# Side-chain requirements of a minibinder against a DUF6898 domain-containing protein

The surface that the binder covers on its target, a DUF6898 domain-containing protein from Alphaproteobacteria, has two parts. One is a stretch of β-strand and loop, where a glycine lies among a valine, an aspartate and a tyrosine. The other is a helix bearing a second tyrosine and several lysines. The binder, a 72-residue protein of three helices, reaches both parts with helices 1 and 2.

Target sequence: MLYYLGKNDMSIKEYLFEFNWLGAYVKVSIIDPVTNIEVSIVGDSNATEEELKRVAINKLEYVIKKNKKNNFKI

Starting binder sequence: SEEELRRLGDEQLRTARIILKNTKRQAREAGKSRREARQAVTRAYRPIVEANRDLDPELIAKLRRLYEEALA

Co-folded model of the target and the binder:
């Protein structure tokens, strides 16, 4: 199930999340609907939802920035 | 940046160690054989690698070492 995150900050970012709880771990998928870039992380099932979202956002934003640099190569 | 990639990888490695350790402990507490516990560790390892395959080849090598340690 995917839920809207973007409540908290000075830039308006709307990411979509999916949590899949699999016992000892959780797979968290996140997508940026603007760029259509999707990444996943695997988290500890005992971590808070807020921590899991933060880790997923950090990975997504890294990949978005990396893809922007690659798109401007000559 | 390279620092961002390193921090992401370190977080995933720390998390992977916790997951594999907990998987092994849960199997032991459930009375599983050594073979069954190793199978559980392998099942937990696969999605960890899949999620990180596209991020950094060095991270994958480190995850393999964690996996081998968990199987020991």
């Amino acid at each position: 199930m995917l839920y809207y995150l973007g409540k908290n900050d000075m830039s308006i970012k709307e990411y979509l999340f999916e949590f899949n709880w699999l016992g000892a771990y959780v797979k968290v998928s996140i997508i940026d609907p603007v760029t259509n870039i999707e990444v996943s992380i695997v988290g500890d099932s005992n971590a808070t939802e807020e921590e899991l979202k933060r880790v997923a956002i950090n990975k997504l934003e890294y990949v978005i920035k990396k893809n922007k640099k690659n798109n401007f190569k000559i | 940046s390279e620092e961002e990639l390193r921090r992401l990888g370190d977080e995933q490695l720390r998390t992977a160690r916790i997951i594999l350790k907990n998987t092994k402990r849960q199997a032991r507490e459930a009375g599983k054989s050594r073979r069954e516990a190793r199978q559980a560790v392998t099942r937990a390892y696969r999605p960890i690698v899949e999620a990180n395959r596209d991020l950094d080849p060095e991270l994958i090598a480190k995850l393999r070492r964690l996996y081998e340690e968990a199987l020991a």

In the starting design, binder Glu4, Leu5, Leu8, Glu11, Ala51 and Leu55 meet the target helix, while Thr15, Ile18, Ile19, Pro47 and Ile48 cover the strands. Each mutant is made from the best design so far, called the working design, and compared with it. All structures and outcomes are computed rather than measured, each effect being a difference in how two predicted interfaces score. Residues belong to the binder unless assigned to the target.

## 1. Glu4Trp/Thr23Arg

The Glu4Trp/Thr23Arg mutant scores far below the starting design. Glu4, early in helix 1, forms a salt bridge with target Lys65, whereas Thr23 only grazes target Ala24. Tryptophan cannot supply that charge pair, but the mutant has no reliably modelled position on the target, and either mutation could be responsible.

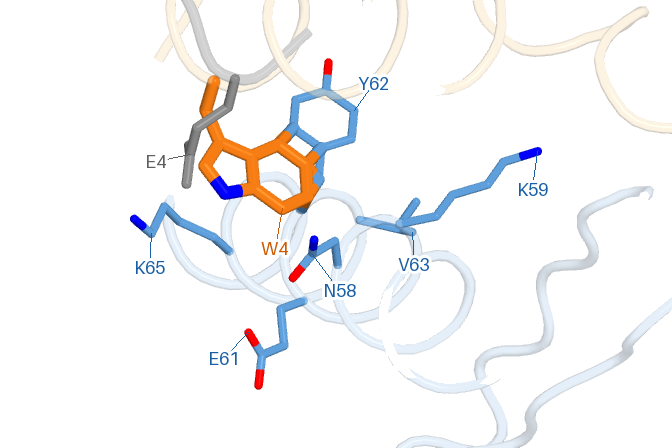
Glu4Trp near target Tyr62 and Lys65, with the old side chain in gray, the new one in orange and target residues in blue. Here and below, any dashes link polar atoms that lie close in one sampled model; the discussion ignores those that don't recur across predictions.

## 2. Leu8Tyr/Ile19Trp/Pro47Leu

With Leu8Tyr/Ile19Trp/Pro47Leu, predicted binding is much weaker. Leu8 originally lies against target Asn58, Lys59 and Tyr62, Ile19 against target Tyr25, Gly43 and Asp44, and Pro47 against target Tyr25. All three replacements are larger, so crowding is plausible, although the mutant complex is too uncertain to show it.

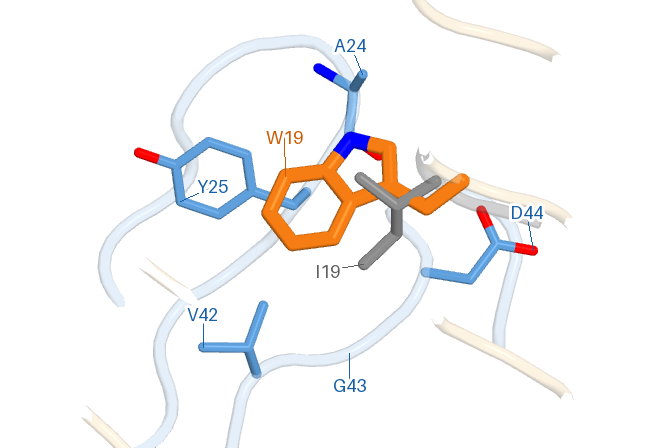
Ile19Trp, superposed on the earlier design's pose, beside target Tyr25, Gly43 and Asp44.

## 3. Leu5Phe/Gln26Glu/Leu55Tyr

Leu5Phe/Gln26Glu/Leu55Tyr gives a large predicted loss. The two leucines contact target Tyr62 from different helices, and Gln26 brushes target Ala24. Rigid aromatic rings may fit around that tyrosine less well than leucines do, but no dependable binding geometry emerges to test this.

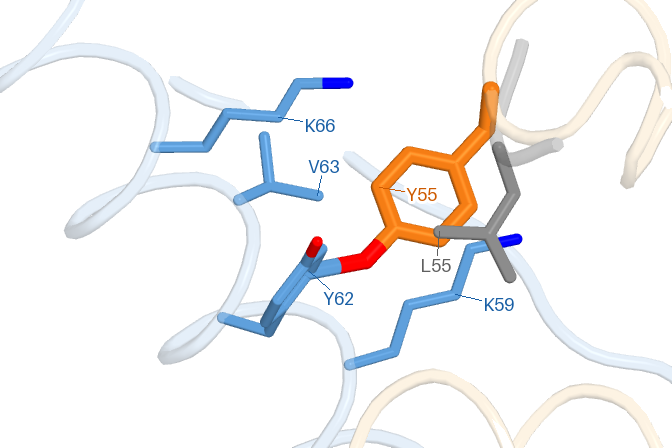
Leu55Tyr with target Lys59, Tyr62, Val63 and Lys66.

## 4. Leu5Val/Ile18Thr/Leu55Lys

The modelled interface deteriorates sharply with Leu5Val/Ile18Thr/Leu55Lys, and the binder's placement becomes uncertain. Of the leucines beside target Tyr62, one is shortened and the other gives way to a positive charge near target Lys59. Ile18, which rests on target Asp44, becomes smaller and more polar. The combined loss of hydrophobic surface is a likely cause.

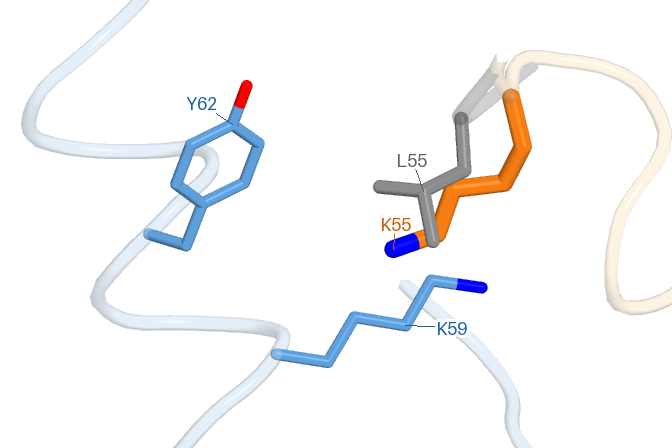
Leu55Lys beside target Lys59 and Tyr62.

## 5. Glu4Met/Ile19Leu

Glu4Met/Ile19Leu is predicted to be strongly deleterious. Methionine removes the charge that pairs with target Lys65, while leucine moves the branch point of the side chain over target Tyr25, Gly43 and Asp44. Either charge or shape may matter, since the mutant yields no trustworthy contacts to distinguish them.

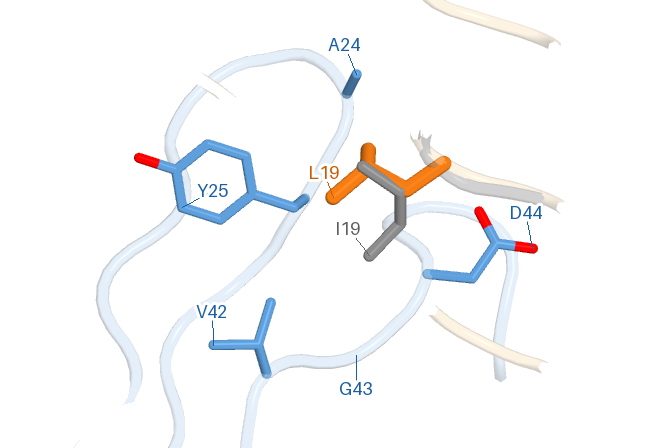
Ile19Leu, overlaid on the earlier design's pose, near target Tyr25, Val42, Gly43 and Asp44.

## 6. Leu8Gln/Glu11Asp

A large predicted loss follows Leu8Gln/Glu11Asp. Glutamine puts a polar amide where leucine lay against the target helix. Aspartate shortens the side chain that reached target Val55, yet retains a negative charge near target Glu51. Both could erode packing, though the resulting complex cannot be modelled with confidence.

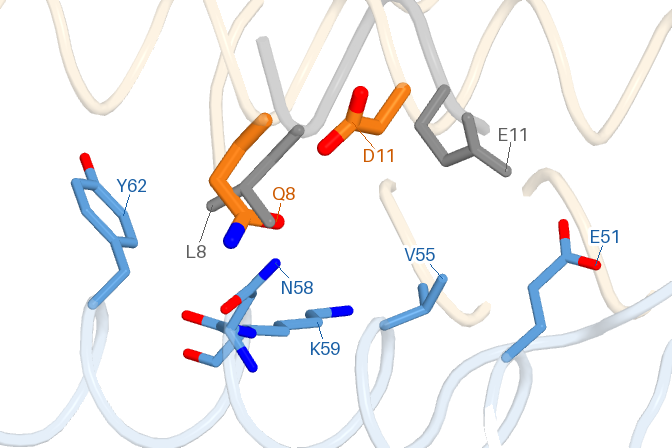
Leu8Gln and Glu11Asp facing target Glu51, Val55, Asn58, Lys59 and Tyr62.

## 7. Leu55Tyr

Leu55Tyr alone scores below the working design. The leucine on helix 2 contacts target Tyr62, whereas the tyrosine settles against target Val39, Lys59 and Val63. These new neighbours apparently fail to compensate for the fit between leucine and the aromatic ring.

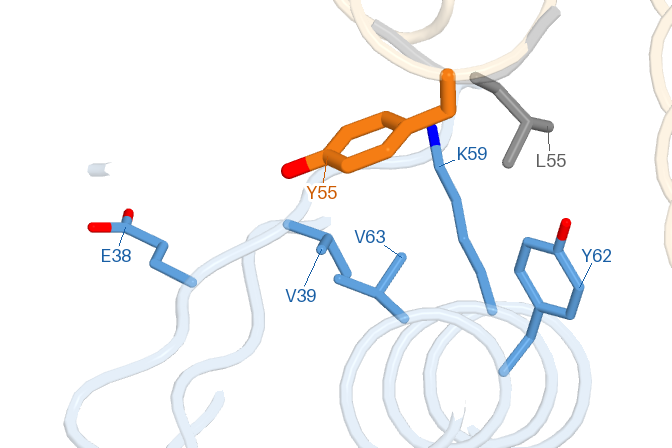
Leu55Tyr among target Val39, Lys59, Tyr62 and Val63.

## 8. Ser1Tyr/Glu4Trp/Arg43Tyr

Predicted binding is far weaker for Ser1Tyr/Glu4Trp/Arg43Tyr, whose position on the target is unresolved. Ser1 and Arg43 originally make only glancing contact with target Tyr62 and Tyr25, respectively. The charge partner of target Lys65 is again removed, but that effect cannot be separated from the added aromatic bulk.

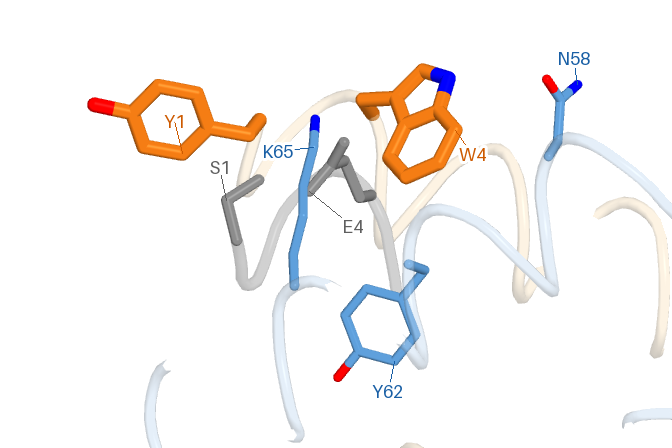
Glu4Trp and Ser1Tyr near target Asn58, Tyr62 and Lys65.

## 9. Gln12Tyr/Asp54Asn

Gln12Tyr/Asp54Asn scores far below the working design. Gln12 lightly touches target Ile41, Val42 and Val55, where strand and helix meet, and Asp54 has no persistent target partner. Tyrosine may be too large for this junction, although no reliable mutant complex is available to confirm it.

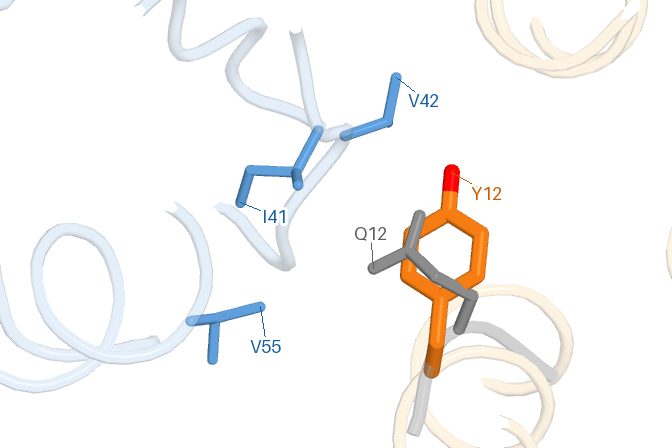
Gln12Tyr, placed on the earlier design's pose, with target Ile41, Val42 and Val55.

## 10. Pro47Ala

The modelled interface improves with Pro47Ala. Both residues lie against target Tyr25, so the contacts do not explain the gain. Alanine restores a backbone amide hydrogen and favours helical geometry, which may help helix 2 sit against the strands. This mutant becomes the working design.

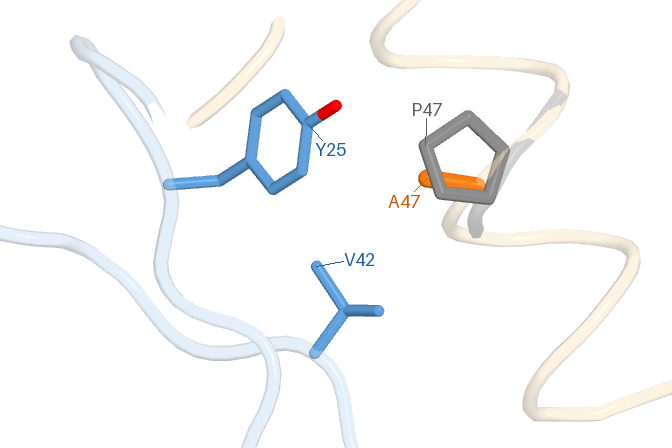
Pro47Ala beside target Tyr25 and Val42.

## 11. Thr15Ile/Ile19Val/Lys62Arg

Thr15Ile/Ile19Val/Lys62Arg is predicted to be beneficial, and all three mutations are carried forward. Ile15 keeps the threonine's contact with target Gly43 and also reaches target Val55. Val19 retains target Tyr25 and Asp44 but gives up target Val42 and Gly43. Position 62, on helix 3, has no stable target contact before or after. Since glycine leaves room above the strand, a larger nonpolar residue at position 15 plausibly fills it better, though its contribution is not isolated.

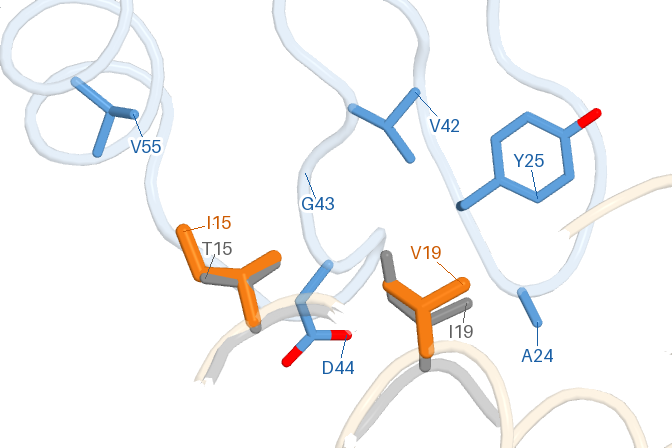
Ile19Val and Thr15Ile with target Tyr25, Val42, Gly43, Asp44 and Val55.

## 12. Ala51Tyr

Ala51Tyr weakens predicted binding. Alanine sits against target Ser40 and Ile41, with its backbone hydrogen-bonded to target Lys59. Tyrosine preserves these interactions and adds contacts with target Lys27 and Val42. Wider contact thus brings no advantage, perhaps because the ring hinders the close approach of helix 2.

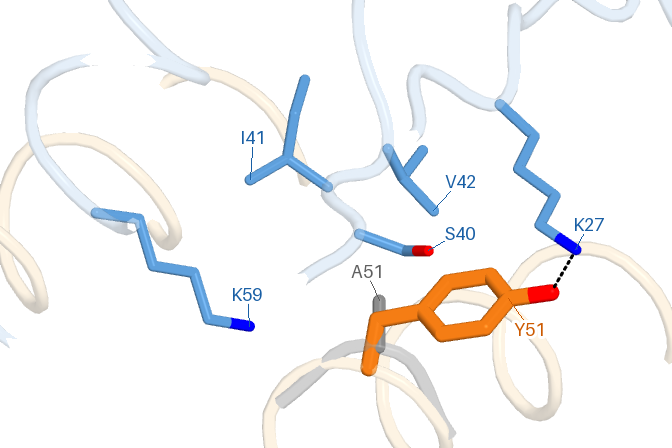
Ala51Tyr among target Lys27, Ser40, Ile41, Val42 and Lys59.

## 13. Glu4Met/Ile15Val

Glu4Met/Ile15Val produces a predicted loss. Met4 still touches target Tyr62, as Glu4 does in the working design, but lacks the salt bridge to target Lys65. Val15 covers target Gly43 without reaching target Val55. Each mutation removes an interaction with the target helix, and either may account for the result.

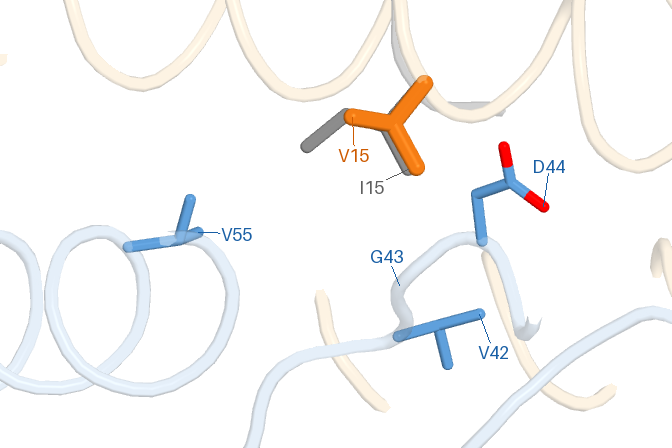
Ile15Val near target Gly43 and Val55.

## 14. Glu4Arg/Leu8Phe/Ala51Gln

With Glu4Arg/Leu8Phe/Ala51Gln, the modelled interface deteriorates. Arg4 leaves target Tyr62 and Lys65, consistent with repulsion from the lysine. Phe8 keeps target Lys59 but loses target Asn58 and Tyr62, while Gln51 retains the alanine's partners. New hydrogen bonds, from Glu11 to target Asn58 and from the Asp54 backbone to target Lys66, appear insufficient to offset the losses.

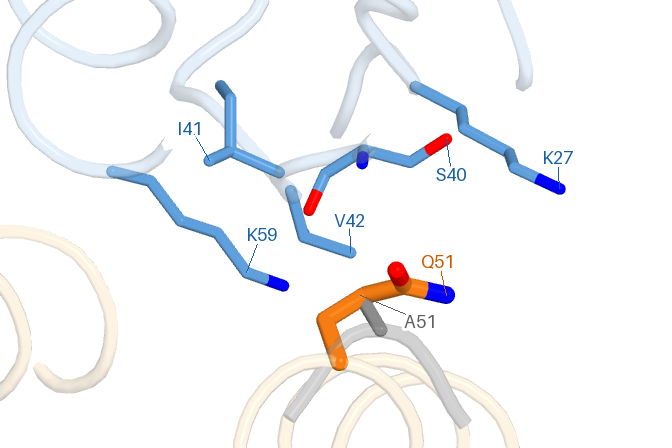
Ala51Gln beside target Ser40, Ile41 and Lys59.

## 15. Gln12Leu/Ala61Arg

Predicted binding is stronger with Gln12Leu/Ala61Arg, and both mutations enter the working design. Leu12 only skims target Ile41 and Val55, without the glutamine's light touch on target Val42, and position 61 on helix 3 still has no lasting target contact.

Elsewhere, Val19 gains contact with target Gly43 and Asn52 hydrogen-bonds to target Lys59. In exchange, Leu8 loses target Asn58, Glu11 loses target Val55, and Gln26 loses its hydrogen bond to the backbone of target Ala24. Leucine may suit the nonpolar junction and let the helices resettle, but a contribution from Arg61 cannot be excluded.

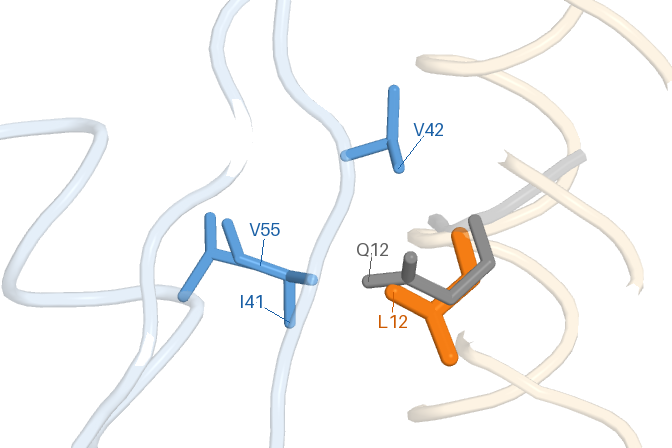
Gln12Leu facing target Ile41, Val42 and Val55.

## 16. Leu8Tyr/Thr23Met

Leu8Tyr/Thr23Met scores far below the working design. Met23 lies against target Ala24 and Tyr25, where threonine only grazed the former. Tyr8, however, keeps target Lys59 and loses target Tyr62, and both Glu4 and Leu55 lose that ring as well. Disruption of the cluster around it is the likeliest explanation.

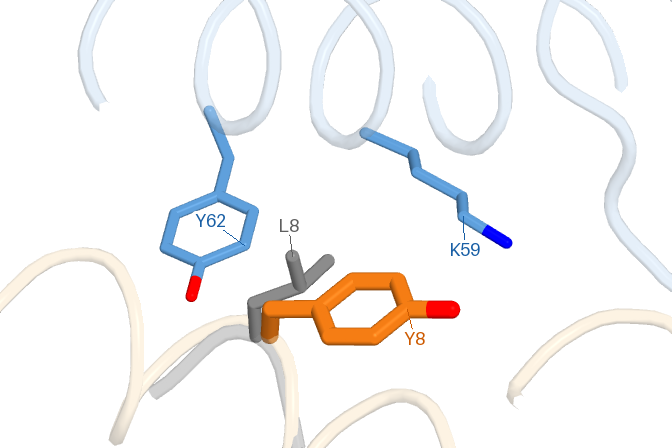
Leu8Tyr with target Lys59 and Tyr62.

## 17. Val19Ile

The reversion Val19Ile is predicted to be about neutral, and Val19 is retained. Isoleucine adds target Val42 to the contacts with target Tyr25, Gly43 and Asp44, while Asn22 loses its hydrogen bond to target Asp44. These changes may cancel, and either β-branched residue seems acceptable in this background.

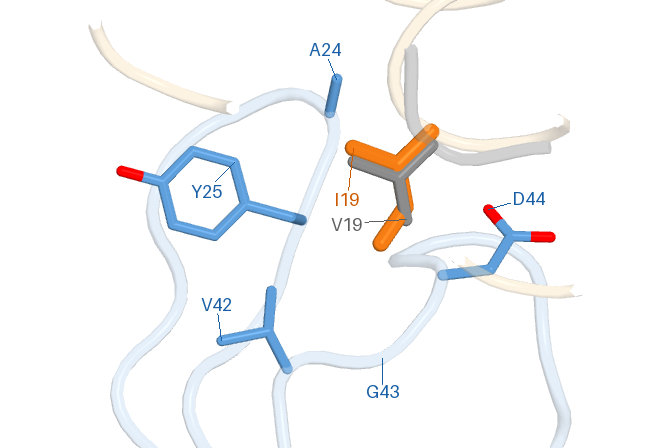
Val19Ile over target Tyr25, Val42, Gly43 and Asp44.

## 18. Leu5Val/Leu8Val/Ala51Asp

Leu5Val/Leu8Val/Ala51Asp incurs a large predicted loss. Both valines still touch target Tyr62, but Val8 no longer reaches target Lys59, and Glu4 comes away from the tyrosine. Asp51 keeps the alanine's interactions and adds a salt bridge with target Lys27, contact with target Ile41, and hydrogen bonds to target Ser40 and the backbone of target Val42. The Leu55 backbone also gains a hydrogen bond to target Lys66. Thinner hydrophobic packing, or the cost of stripping water from a carboxylate, may outweigh these polar additions.

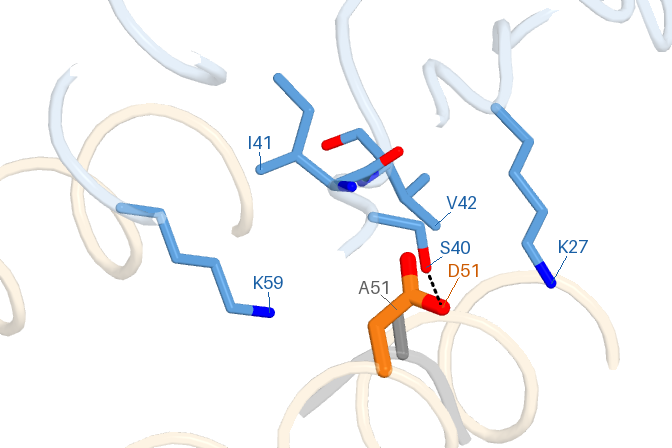
Ala51Asp with target Lys27, Ser40, Ile41, Val42 and Lys59.

## 19. Thr23Pro/Arg25Asn/Asn52Ser

The modelled interface deteriorates greatly with Thr23Pro/Arg25Asn/Asn52Ser. The shorter Ser52 lacks the hydrogen bond to target Lys59, and Pro23 loses a marginal contact with target Ala24. Position 25 has no consistent target partner in either form. Proline may also distort helix 1, although the three effects cannot be separated.

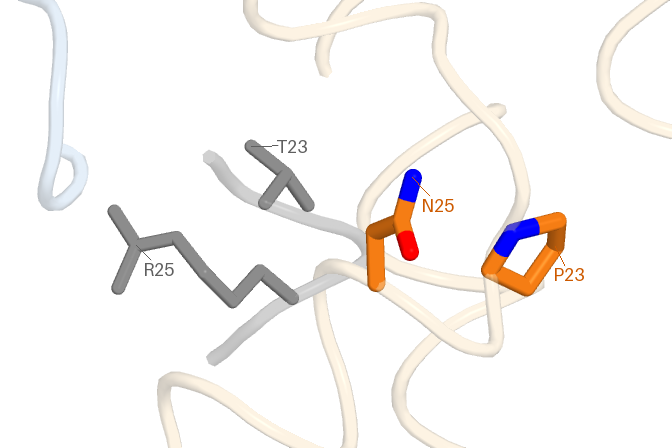
Thr23Pro and Arg25Asn, with the old binder superposed on the new pose and no target residue near enough to be drawn.

## The final design and what the target favours

The best design is mutant 15, which carries Gln12Leu/Thr15Ile/Ile19Val/Pro47Ala/Ala61Arg/Lys62Arg relative to the start. It scores far above the starting design, and its interface is predicted with confidence.

Final binder sequence: SEEELRRLGDELLRIARIVLKNTKRQAREAGKSRREARQAVTRAYRAIVEANRDLDPELIRRLRRLYEEALA

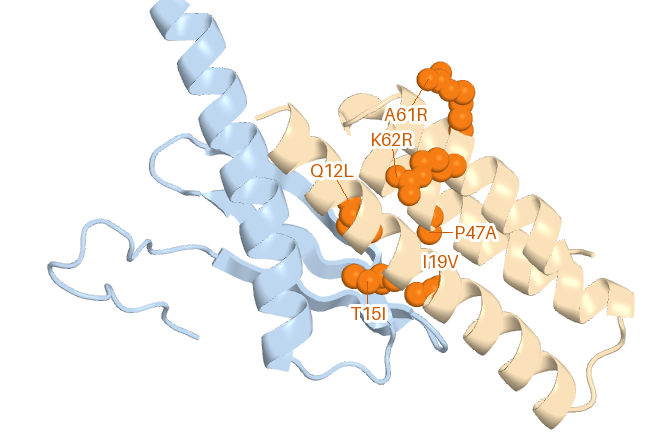
The final complex, with the target in pale blue, the binder in pale orange and side chains that differ from the start as orange spheres.

On the target helix, the predictions favour leucines at binder positions 5, 8 and 55, gathered around target Tyr62. Only Leu55 is tested alone, so the case for the others rests on combined mutations. Polar interactions border this cluster: Glu4 pairs with target Lys65, Glu11 pairs with target Arg54 despite the nearby target Glu51, and Asn52 and the Ala51 backbone hydrogen-bond to target Lys59.

Over the strands, the predictions favour aliphatic side chains sized to the available space: isoleucine at 15 to span target Gly43 and Val55, valine or isoleucine at 19, alanine at 47 and 51, and possibly leucine at 12. Ile18 and Asn22 at target Asp44, Gln26 at target Ala24, Ala44 at target Tyr25 and Ile48 at target Val42 complete the modelled interface.

The predictions disfavour aromatic replacements at the interface positions tested, shortening of the leucines, loss of the acid at position 4 and proline within the contacting helices, although most of this evidence comes from multiple mutants. Added contacts alone are a poor guide to predicted binding, which fares best when the packing around target Tyr62 is preserved and the fit over the strands is adjusted with nonpolar side chains of modest size.